# Side-chain replacements in a minibinder against a Hydrogenophaga tautomerase family protein

The target was a tautomerase family protein from Hydrogenophaga.

Target sequence: MPIIKFHVPDHPADDQALAQMADRIHEVCVGALQAQPDAIQLLIVPSRVLCGQPVYIEVLYREQPHRNAPVMAQLMQVLAAQSQAVFGATPRIRCIAVDQRLLHALH

Starting minibinder sequence: SSEEEEEEYRSALEAIALLEESLEEAKTEDQYAFIEEMASMLLEEVENEELRRRIQELKDKAEKLRKKVAEAQG

Here is the predicted structure of the unmutated complex.
């Protein structure tokens, strides 16, 4: 963790643009969240939007004392800027903190 | 401790700088609403009075601009 999913309707996106987005998001995850580089997972998930905003971003992250509102705000603002640049839309973002004592994971 | 206070201050400054950039580039109701929501989230946890004033000013400006855009489109 973090695991970041961009739910995006059919939108042609340039591979170079997606690579640049991934680099920017990886940078903020390492810098602001202090995530280990190999723990970051970023996905584009195709969607059919029946209601609500076209771009929805869900972040699952492990709760840590330093991952407070200012840290999460840095991540969310980078995500919104990248969504605007790549998909032309202001996203809806939901960040869900996971208590690691409740997380069952296979590496 | 003063190390934790310094880190919180620096982290809040970075978040505020991003908000300022976003507000300068924003043009749509959705962009202004996003800025207002981010400002509200920060005001719940940022305690430094100088930074709180800057965040509140950004929130107020975003709200004013959002309403102007809404009126122009209505």
């Amino acid at each position: 963790m973090p695991i970041i999913k961009f739910h995006v309707p059919d939108h042609p996106a340039d591979d170079q643009a997606l690579a640049q987005m991934a680099d920017r998001i990886h940078e903020v995850c390492v810098g602001a969240l202090q995530a280990q580089p190999d723990a970051i997972q970023l996905l584009i998930v195709p969607s059919r939007v029946l209601c609500g905003q076209p771009v929805y971003i869900e972040v699952l992250y492990r709760e840590q004392p330093h991952r407070n509102a200012p840290v999460m705000a840095q991540l969310m603002q980078v995500l919104a800027a990248q969504s605007q640049a790549v998909f032309g839309a202001t996203p809806r973002i939901r960040c869900i903190a996971v208590d690691q004592r409740l997380l069952h994971a296979l590496h | 401790s003063s190390e934790e206070e310094e880190e919180e201050y620096r982290s809040a400054l970075e978040a505020i700088a991003l908000l300022e950039e976003s507000l300068e580039e924003a043009k749509t109701e959705d962009q202004y609403a996003f800025i207002e929501e981010m400002a509200s989230m920060l005001l719940e946890e940022v305690e430094n009075e100088e930074l709180r004033r800057r965040i509140q000013e950004l929130k107020d400006k975003a709200e004013k601009l959002r309403k102007k855009v809404a009126e122009a489109q209505g």

All structures and binding effects were predicted rather than measured, and experiments might show otherwise.

## Leu42Trp

In the starting design, which served as the first reference, Leu42 of binder helix 2 rested against target Pro70 and Ala73. With tryptophan there, the mutant was expected to be a far weaker binder. It could not be placed reliably on the target, perhaps because the indole was too large for this close approach.

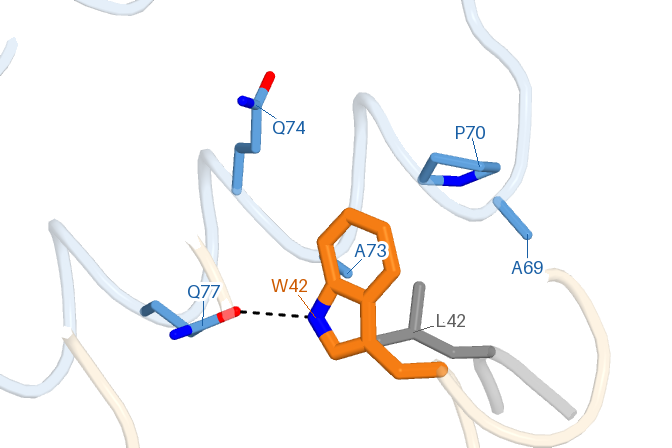
Leu42Trp near target Pro70 and Ala73, with the old side chain gray, the new one orange and target residues blue. Each close-up shows one of several predicted models, with close polar atoms joined by dashes; some don't hold up in repeat predictions, and the text doesn't count them.

## Met38Leu + Met41Thr

Two helix 2 methionines were replaced: Met38 touched target Ala73, Met76 and Gln77, and Met41 covered target Ala69, Met72, Ala73 and Met76. A weaker binder than the reference was expected. Leu38 no longer reached Met76, Thr41 only grazed Ala69, and binder Phe34 shifted from target Gln77 to Met76. The shorter side chains probably left this nonpolar patch less well covered.

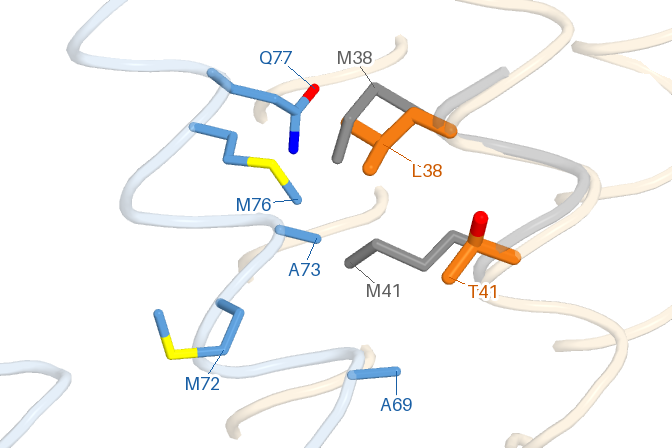
Met38Leu + Met41Thr beside target Ala69, Met72, Ala73, Met76 and Gln77.

## Leu18Phe + Met38Leu

Met38Leu was next paired with phenylalanine at Leu18, a helix 1 residue lying against target Gln74 and Gln77. This mutant was expected to bind far more weakly. Phe18 kept both partners, but Leu38 again missed target Met76, and binder Ser11, Glu14 and Leu19 lost interactions with the two glutamines. The ring may have pushed helix 1 out of position.

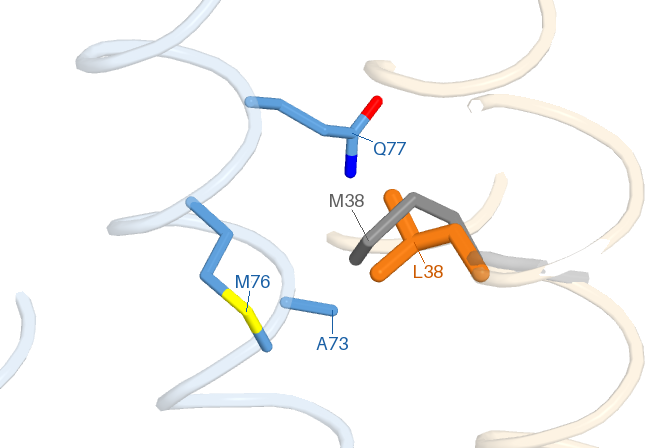
Met38Leu beside target Ala73, Met76 and Gln77.

## Leu19Met + Met38Gln

Leu19 in helix 1 met target Gln77 through both packing and a backbone hydrogen bond. Replacing it with methionine, and Met38 with glutamine, left expected binding about the same, and the reference stood. Met19 still touched Gln77, although the backbone bonds from binder positions 15 and 19 disappeared. Gln38 retained target Ala73 and Met76, and added packing by binder Phe34 and Leu42 may have offset the losses.

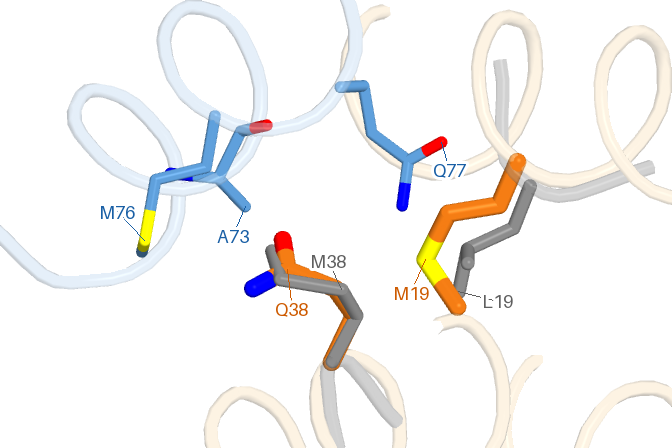
Leu19Met + Met38Gln with target Ala73, Met76 and Gln77.

## Leu18Phe + Phe34Tyr

Leu18Phe, facing target Gln74 and Gln77, was combined with tyrosine at Phe34, whose ring extended from helix 2 onto target Gln77, Ala80 and Ile93. The result was expected to be a much weaker binder. No dependable bound arrangement emerged. Bulk at position 18 or a hydroxyl in nonpolar surroundings could have been responsible.

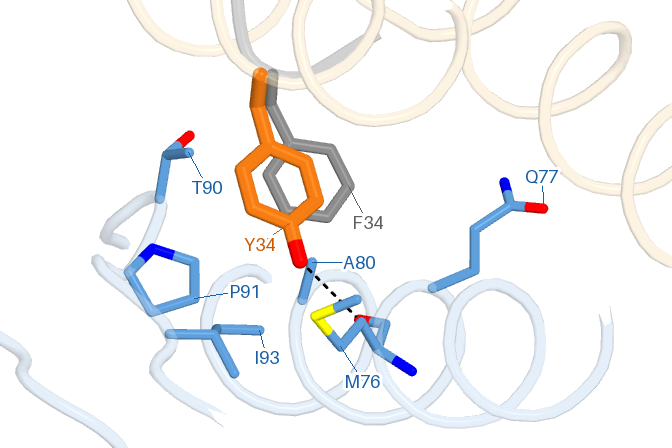
Phe34Tyr among target Met76, Gln77, Ala80, Thr90 and Ile93.

## Leu42Ile + Val46Ile

Isoleucine replaced both Leu42, which contacted target Pro70 and Ala73, and the binder loop residue Val46, which only brushed Pro70. Expected binding was weaker than for the reference. Ile42 kept both partners and Ile46 now packed against Pro70, so the contacts did not explain the decline.

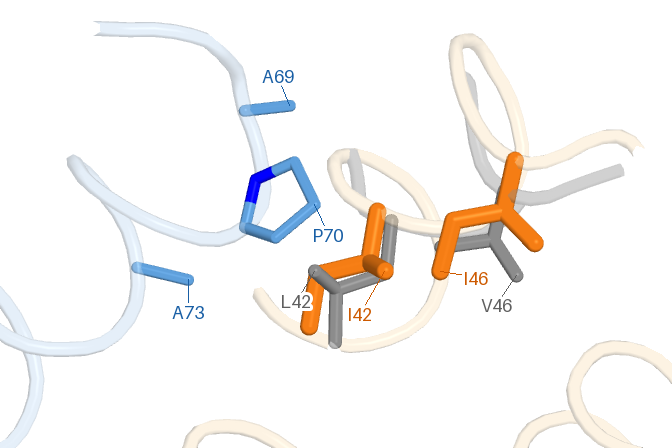
Leu42Ile + Val46Ile near target Ala69, Pro70 and Ala73.

## Ala15Lys

Ala15 in helix 1 formed a backbone hydrogen bond to target Gln77. The lysine mutant was expected to be a far weaker binder, and its placement was uncertain. A long, charged side chain probably could not fit where a methyl group had faced the target helix.

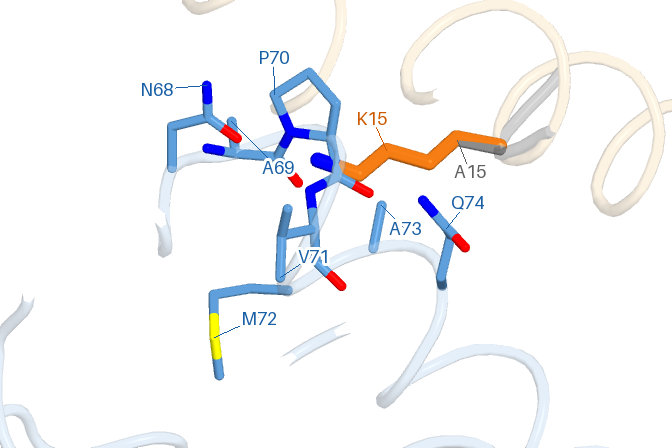
Ala15Lys laid onto the reference pose, near target Pro70, Ala73 and Gln74.

## Leu18Thr + Leu42Met

This mutant altered Leu18, which touched target Gln74 and Gln77, and Leu42, which touched target Pro70 and Ala73. Much weaker binding was expected. Thr18 kept only Gln77 and Met42 only Ala73, suggesting that both binder helices had lost useful packing, although binder Phe34 gained target Met76.

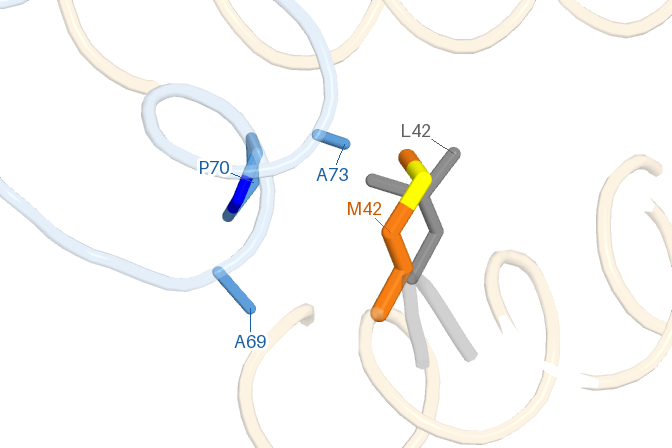
Leu42Met beside target Ala69, Pro70 and Ala73.

## Ser11Ala

Ser11 in helix 1 hydrogen-bonded to target Gln74 through both its side chain and its backbone. With alanine, the mutant was expected to bind about as well as the reference, which was retained. Only the backbone bond remained, so the hydroxyl appeared dispensable.

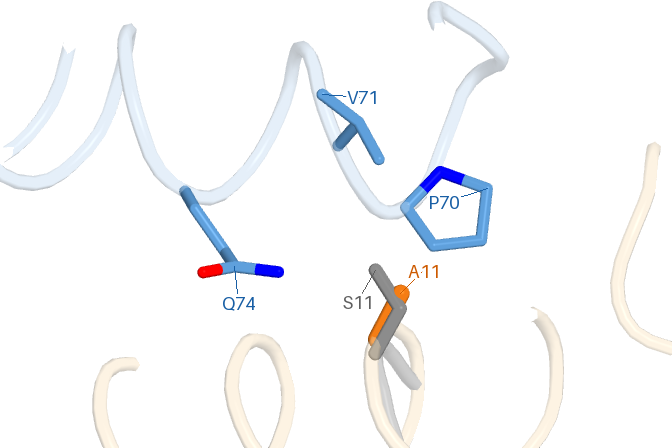
Ser11Ala near target Pro70, Val71 and Gln74.

## Ser11Ala + Ala12Thr

The same replacement was joined by threonine at neighbouring Ala12, which sat against target Pro70. This mutant was expected to be a stronger binder and became the reference. Ala11 kept the backbone bond to target Gln74, and Thr12 stayed on Pro70. Because Ser11Ala alone had been neutral, the gain probably came from threonine, whose larger side chain may have fitted the proline ring more closely.

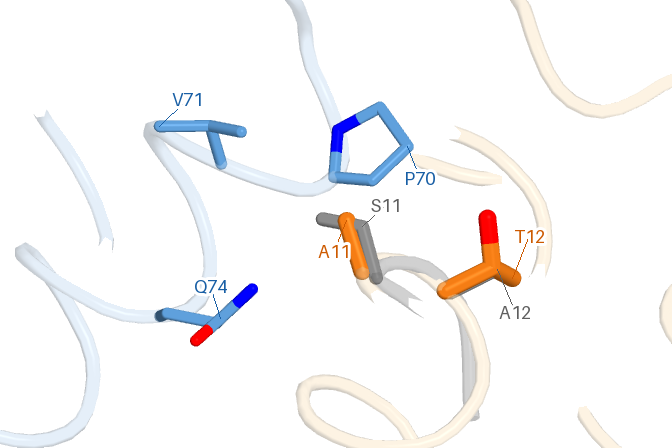
Ser11Ala + Ala12Thr with target Pro70, Val71 and Gln74.

## Ala11Gly

Binder Ala11, bonded through its backbone to target Gln74, was then reduced to glycine. A weaker binder was expected. The bond persisted, so the cause may instead have been glycine's poor helix propensity at this site, a larger penalty than with serine or alanine.

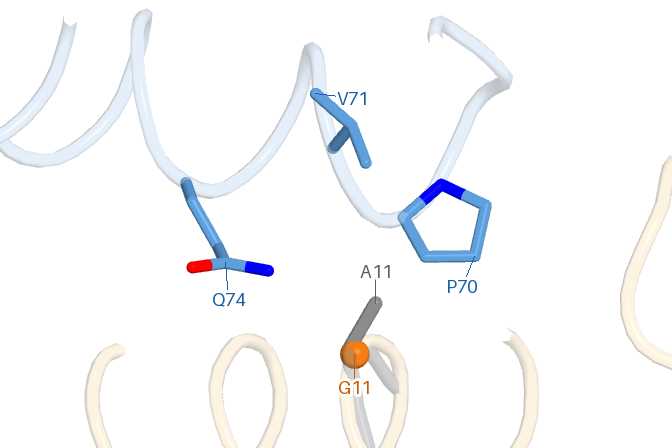
Ala11Gly near target Pro70, Val71 and Gln74.

## Ala15Gln + Met38Phe

Glutamine replaced Ala15, a backbone partner of target Gln77, and phenylalanine replaced Met38, which lay across target Ala73, Met76 and Gln77. The pair was expected to make a far weaker binder. No reliable complex was obtained. Crowding at position 15 would agree with the lysine result, but the rigid ring at 38 could also have interfered.

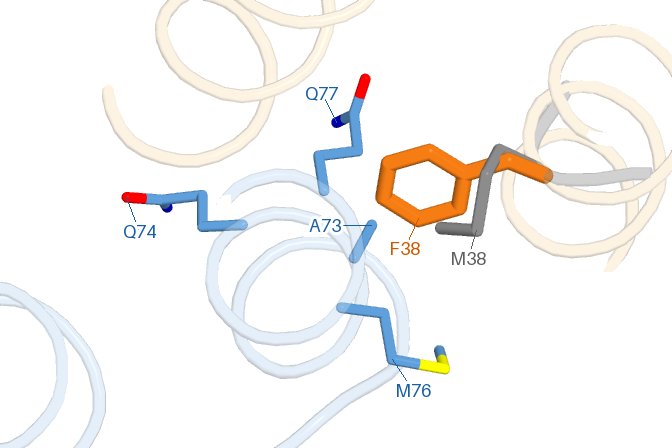
Met38Phe laid onto the reference pose, beside target Ala73, Gln74, Met76 and Gln77.

## Asp30Tyr + Phe34Tyr

Tyrosines were placed in helix 2 at Asp30, which touched target Thr90, and Phe34, which in this reference touched target Gln77, Ala80, Thr90 and Ile93. Expected binding fell sharply. Tyr30 additionally reached target Gln53, but Tyr34 lost Gln77 and Ile93. Its hydroxyl may have suited this site poorly, although Phe34Tyr was never examined alone.

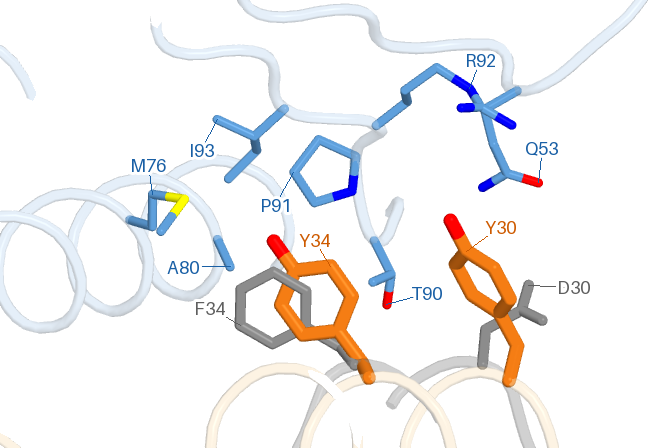
Asp30Tyr + Phe34Tyr among target Gln53, Ala80, Thr90 and Ile93.

## Ser22Gln + Asp30Trp

Ser22 in helix 1, scarcely in contact with target Gln77, became glutamine, while Asp30, on target Thr90, became tryptophan. This mutant was expected to be a much weaker binder. Gln22 packed against Gln77 and Trp30 added target Gln53 and Pro54, but binder Ala11 and Leu19 lost their backbone bonds to the target, and binder Phe34 left Gln77. The added bulk may have unseated the established interface.

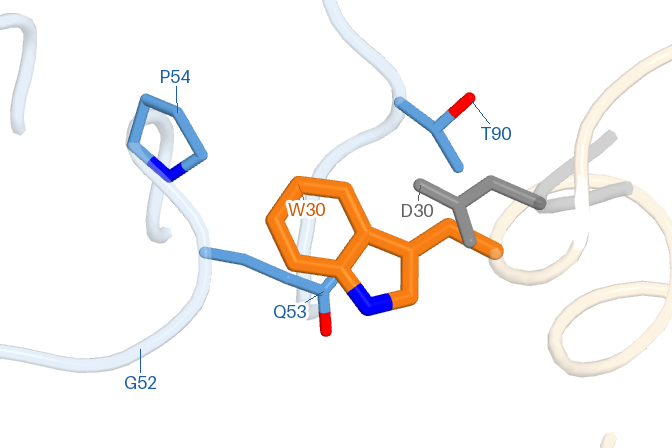
Asp30Trp near target Gly52, Gln53, Pro54 and Thr90.

## Glu8Phe + Ser22Asn

Two helix 1 residues with only marginal contacts were replaced, Glu8 near target Asn68 and Ser22 near target Gln77. A stronger binder was expected, and both replacements entered the reference. Phe8 lay against target Asn68 and Pro70, Asn22 hydrogen-bonded to Gln77, and binder Met41 gained target Met72, while binder Phe34 lost target Thr90. Aromatic rings pack well on proline and amides pair readily, so either replacement could have contributed.

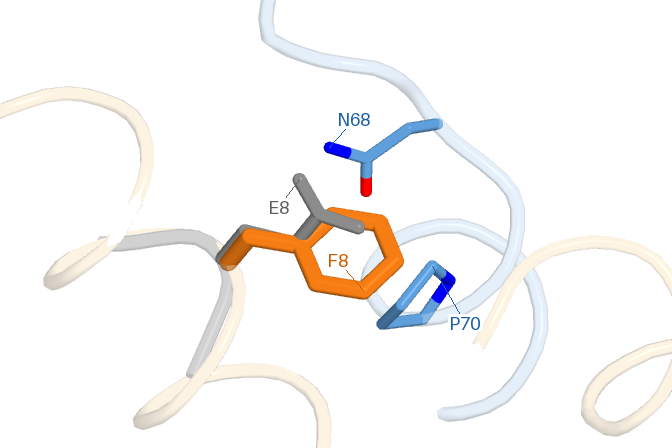
Glu8Phe beside target Asn68 and Pro70.

## Glu14Thr + Ser40Asp

Glu14 in helix 1 leaned on target Gln74, whereas Ser40 in helix 2 had no persistent target contact. Their joint replacement was expected to leave binding essentially unchanged and was not carried forward. Thr14 still touched Gln74, Asp40 remained unengaged, and binder Gln31 gained packing with target Gln84. The charge at position 14 seemed unnecessary.

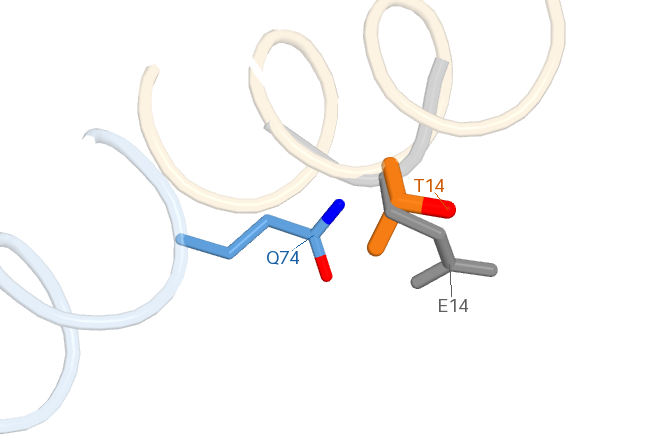
Glu14Thr next to target Gln74.

## Val69Ala

The binder's Val69, in helix 3, made no lasting contact with the target. Its alanine mutant was expected to be a comparable binder, and valine was kept. Alanine made no steady contact either, consistent with a position outside the interface.

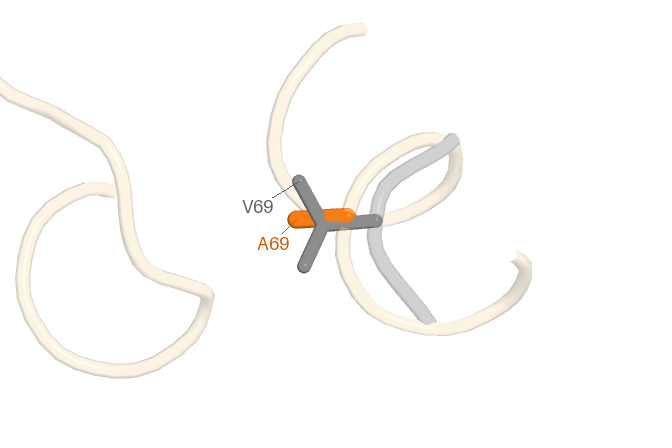
Val69Ala in the binder, with no target residue close enough to be drawn.

## Leu19Gly

Glycine replaced Leu19 in helix 1, which both packed against target Gln77 and bonded to it through the backbone. The mutant was expected to be a stronger binder and became the reference. Gly19 kept only the hydrogen bond, while binder Asn22 now bonded to the backbone of Gln77 and binder Gln31 packed against target Gln84. Binder Met41 lost target Met72, and binder Glu45 lost its bond to the backbone of target Ala69. Removing the side chain may have let this end of helix 1 settle closer, outweighing glycine's usual cost in a helix.

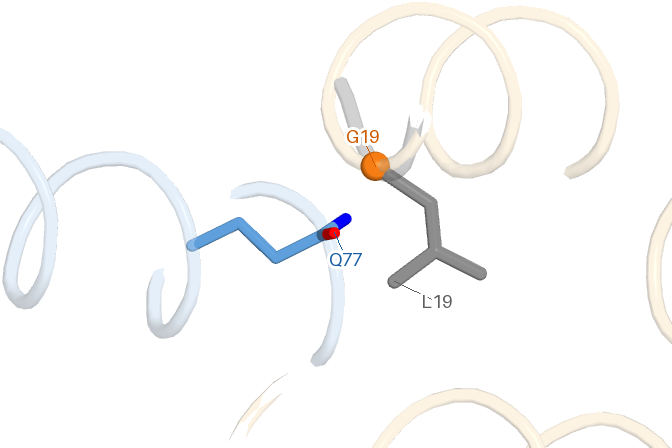
Leu19Gly next to target Gln77.

## Leu18Trp + Asn22Ser

Leu18, by now touching target Gln74, Gln77 and Val78, became tryptophan, and Asn22, bonded to the Gln77 backbone, returned to serine. A far weaker binder was expected. Trp18 retained only Gln77, Ser22 had no stable partner, and binder Ala11, Thr12 and Glu14 lost their contacts, despite some gains along helix 2. The indole may have displaced helix 1, though its effect could not be separated from the loss of asparagine.

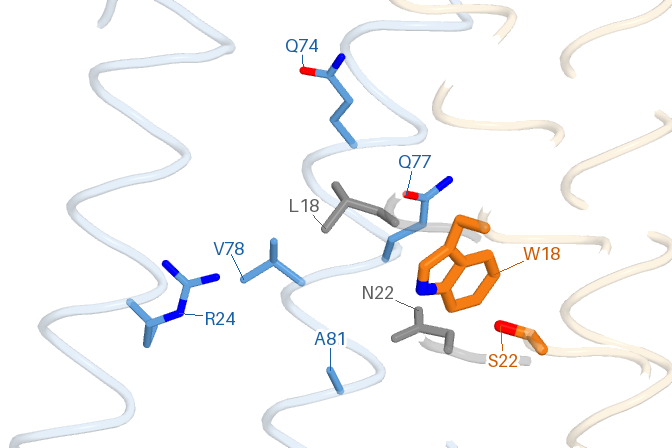
Leu18Trp + Asn22Ser among target Arg24, Gln74, Gln77, Val78 and Ala81.

## Glu8Phe + Ser11Ala + Ala12Thr + Leu19Gly + Ser22Asn

The best design overall carried these five replacements. It had a confidently predicted interface and was expected to be a far stronger binder than the starting design.

Final sequence: SSEEEEEFYRATLEAIALGEENLEEAKTEDQYAFIEEMASMLLEEVENEELRRRIQELKDKAEKLRKKVAEAQG

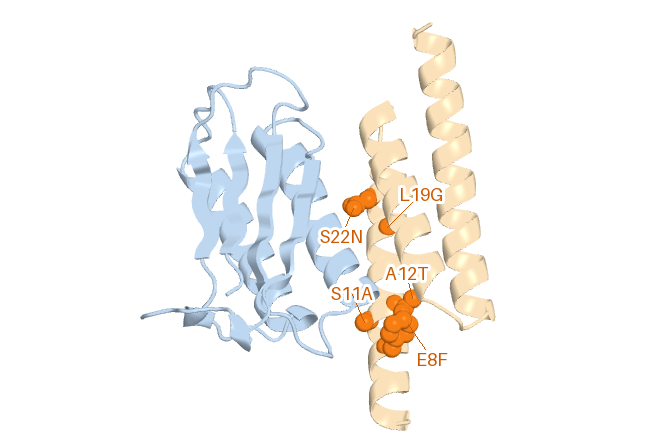
The final complex, with the target pale blue, the binder pale orange and side chains that differ from the start as orange spheres.

The predictions favored two binder helices laid along the target helix running from Ala69 to Gln84. On helix 1, they favored an aromatic ring at position 8 and threonine at 12 against target Pro70, leucine at 18 across target Gln74, Gln77 and Val78, and asparagine at 22 bonding to Gln77, although Phe8 and Asn22 were only introduced together. Small residues suited the positions whose backbones bonded to the two target glutamines: alanine or serine at 11, alanine at 15 and glycine at 19.

On helix 2, the predictions favored the original hydrophobic residues: Phe34 against target Met76, Ala80 and Ile93, the long, flexible Met38 and Met41 over target Ala73 and Met76, and Leu42 on target Pro70 and Ala73. Glutamine at 38 was tolerated in one pairing.

Single replacements argued against glycine at 11, lysine at 15 and tryptophan at 42. Paired replacements argued, less specifically, against aromatic residues at 18, 30 or 38, tyrosine at 34, threonine at 18 or 41, leucine at 38, and isoleucine or methionine at 42. Overall, predicted binding improved through refinements to helix 1 that preserved its backbone hydrogen bonds and the binder's central hydrophobic residues.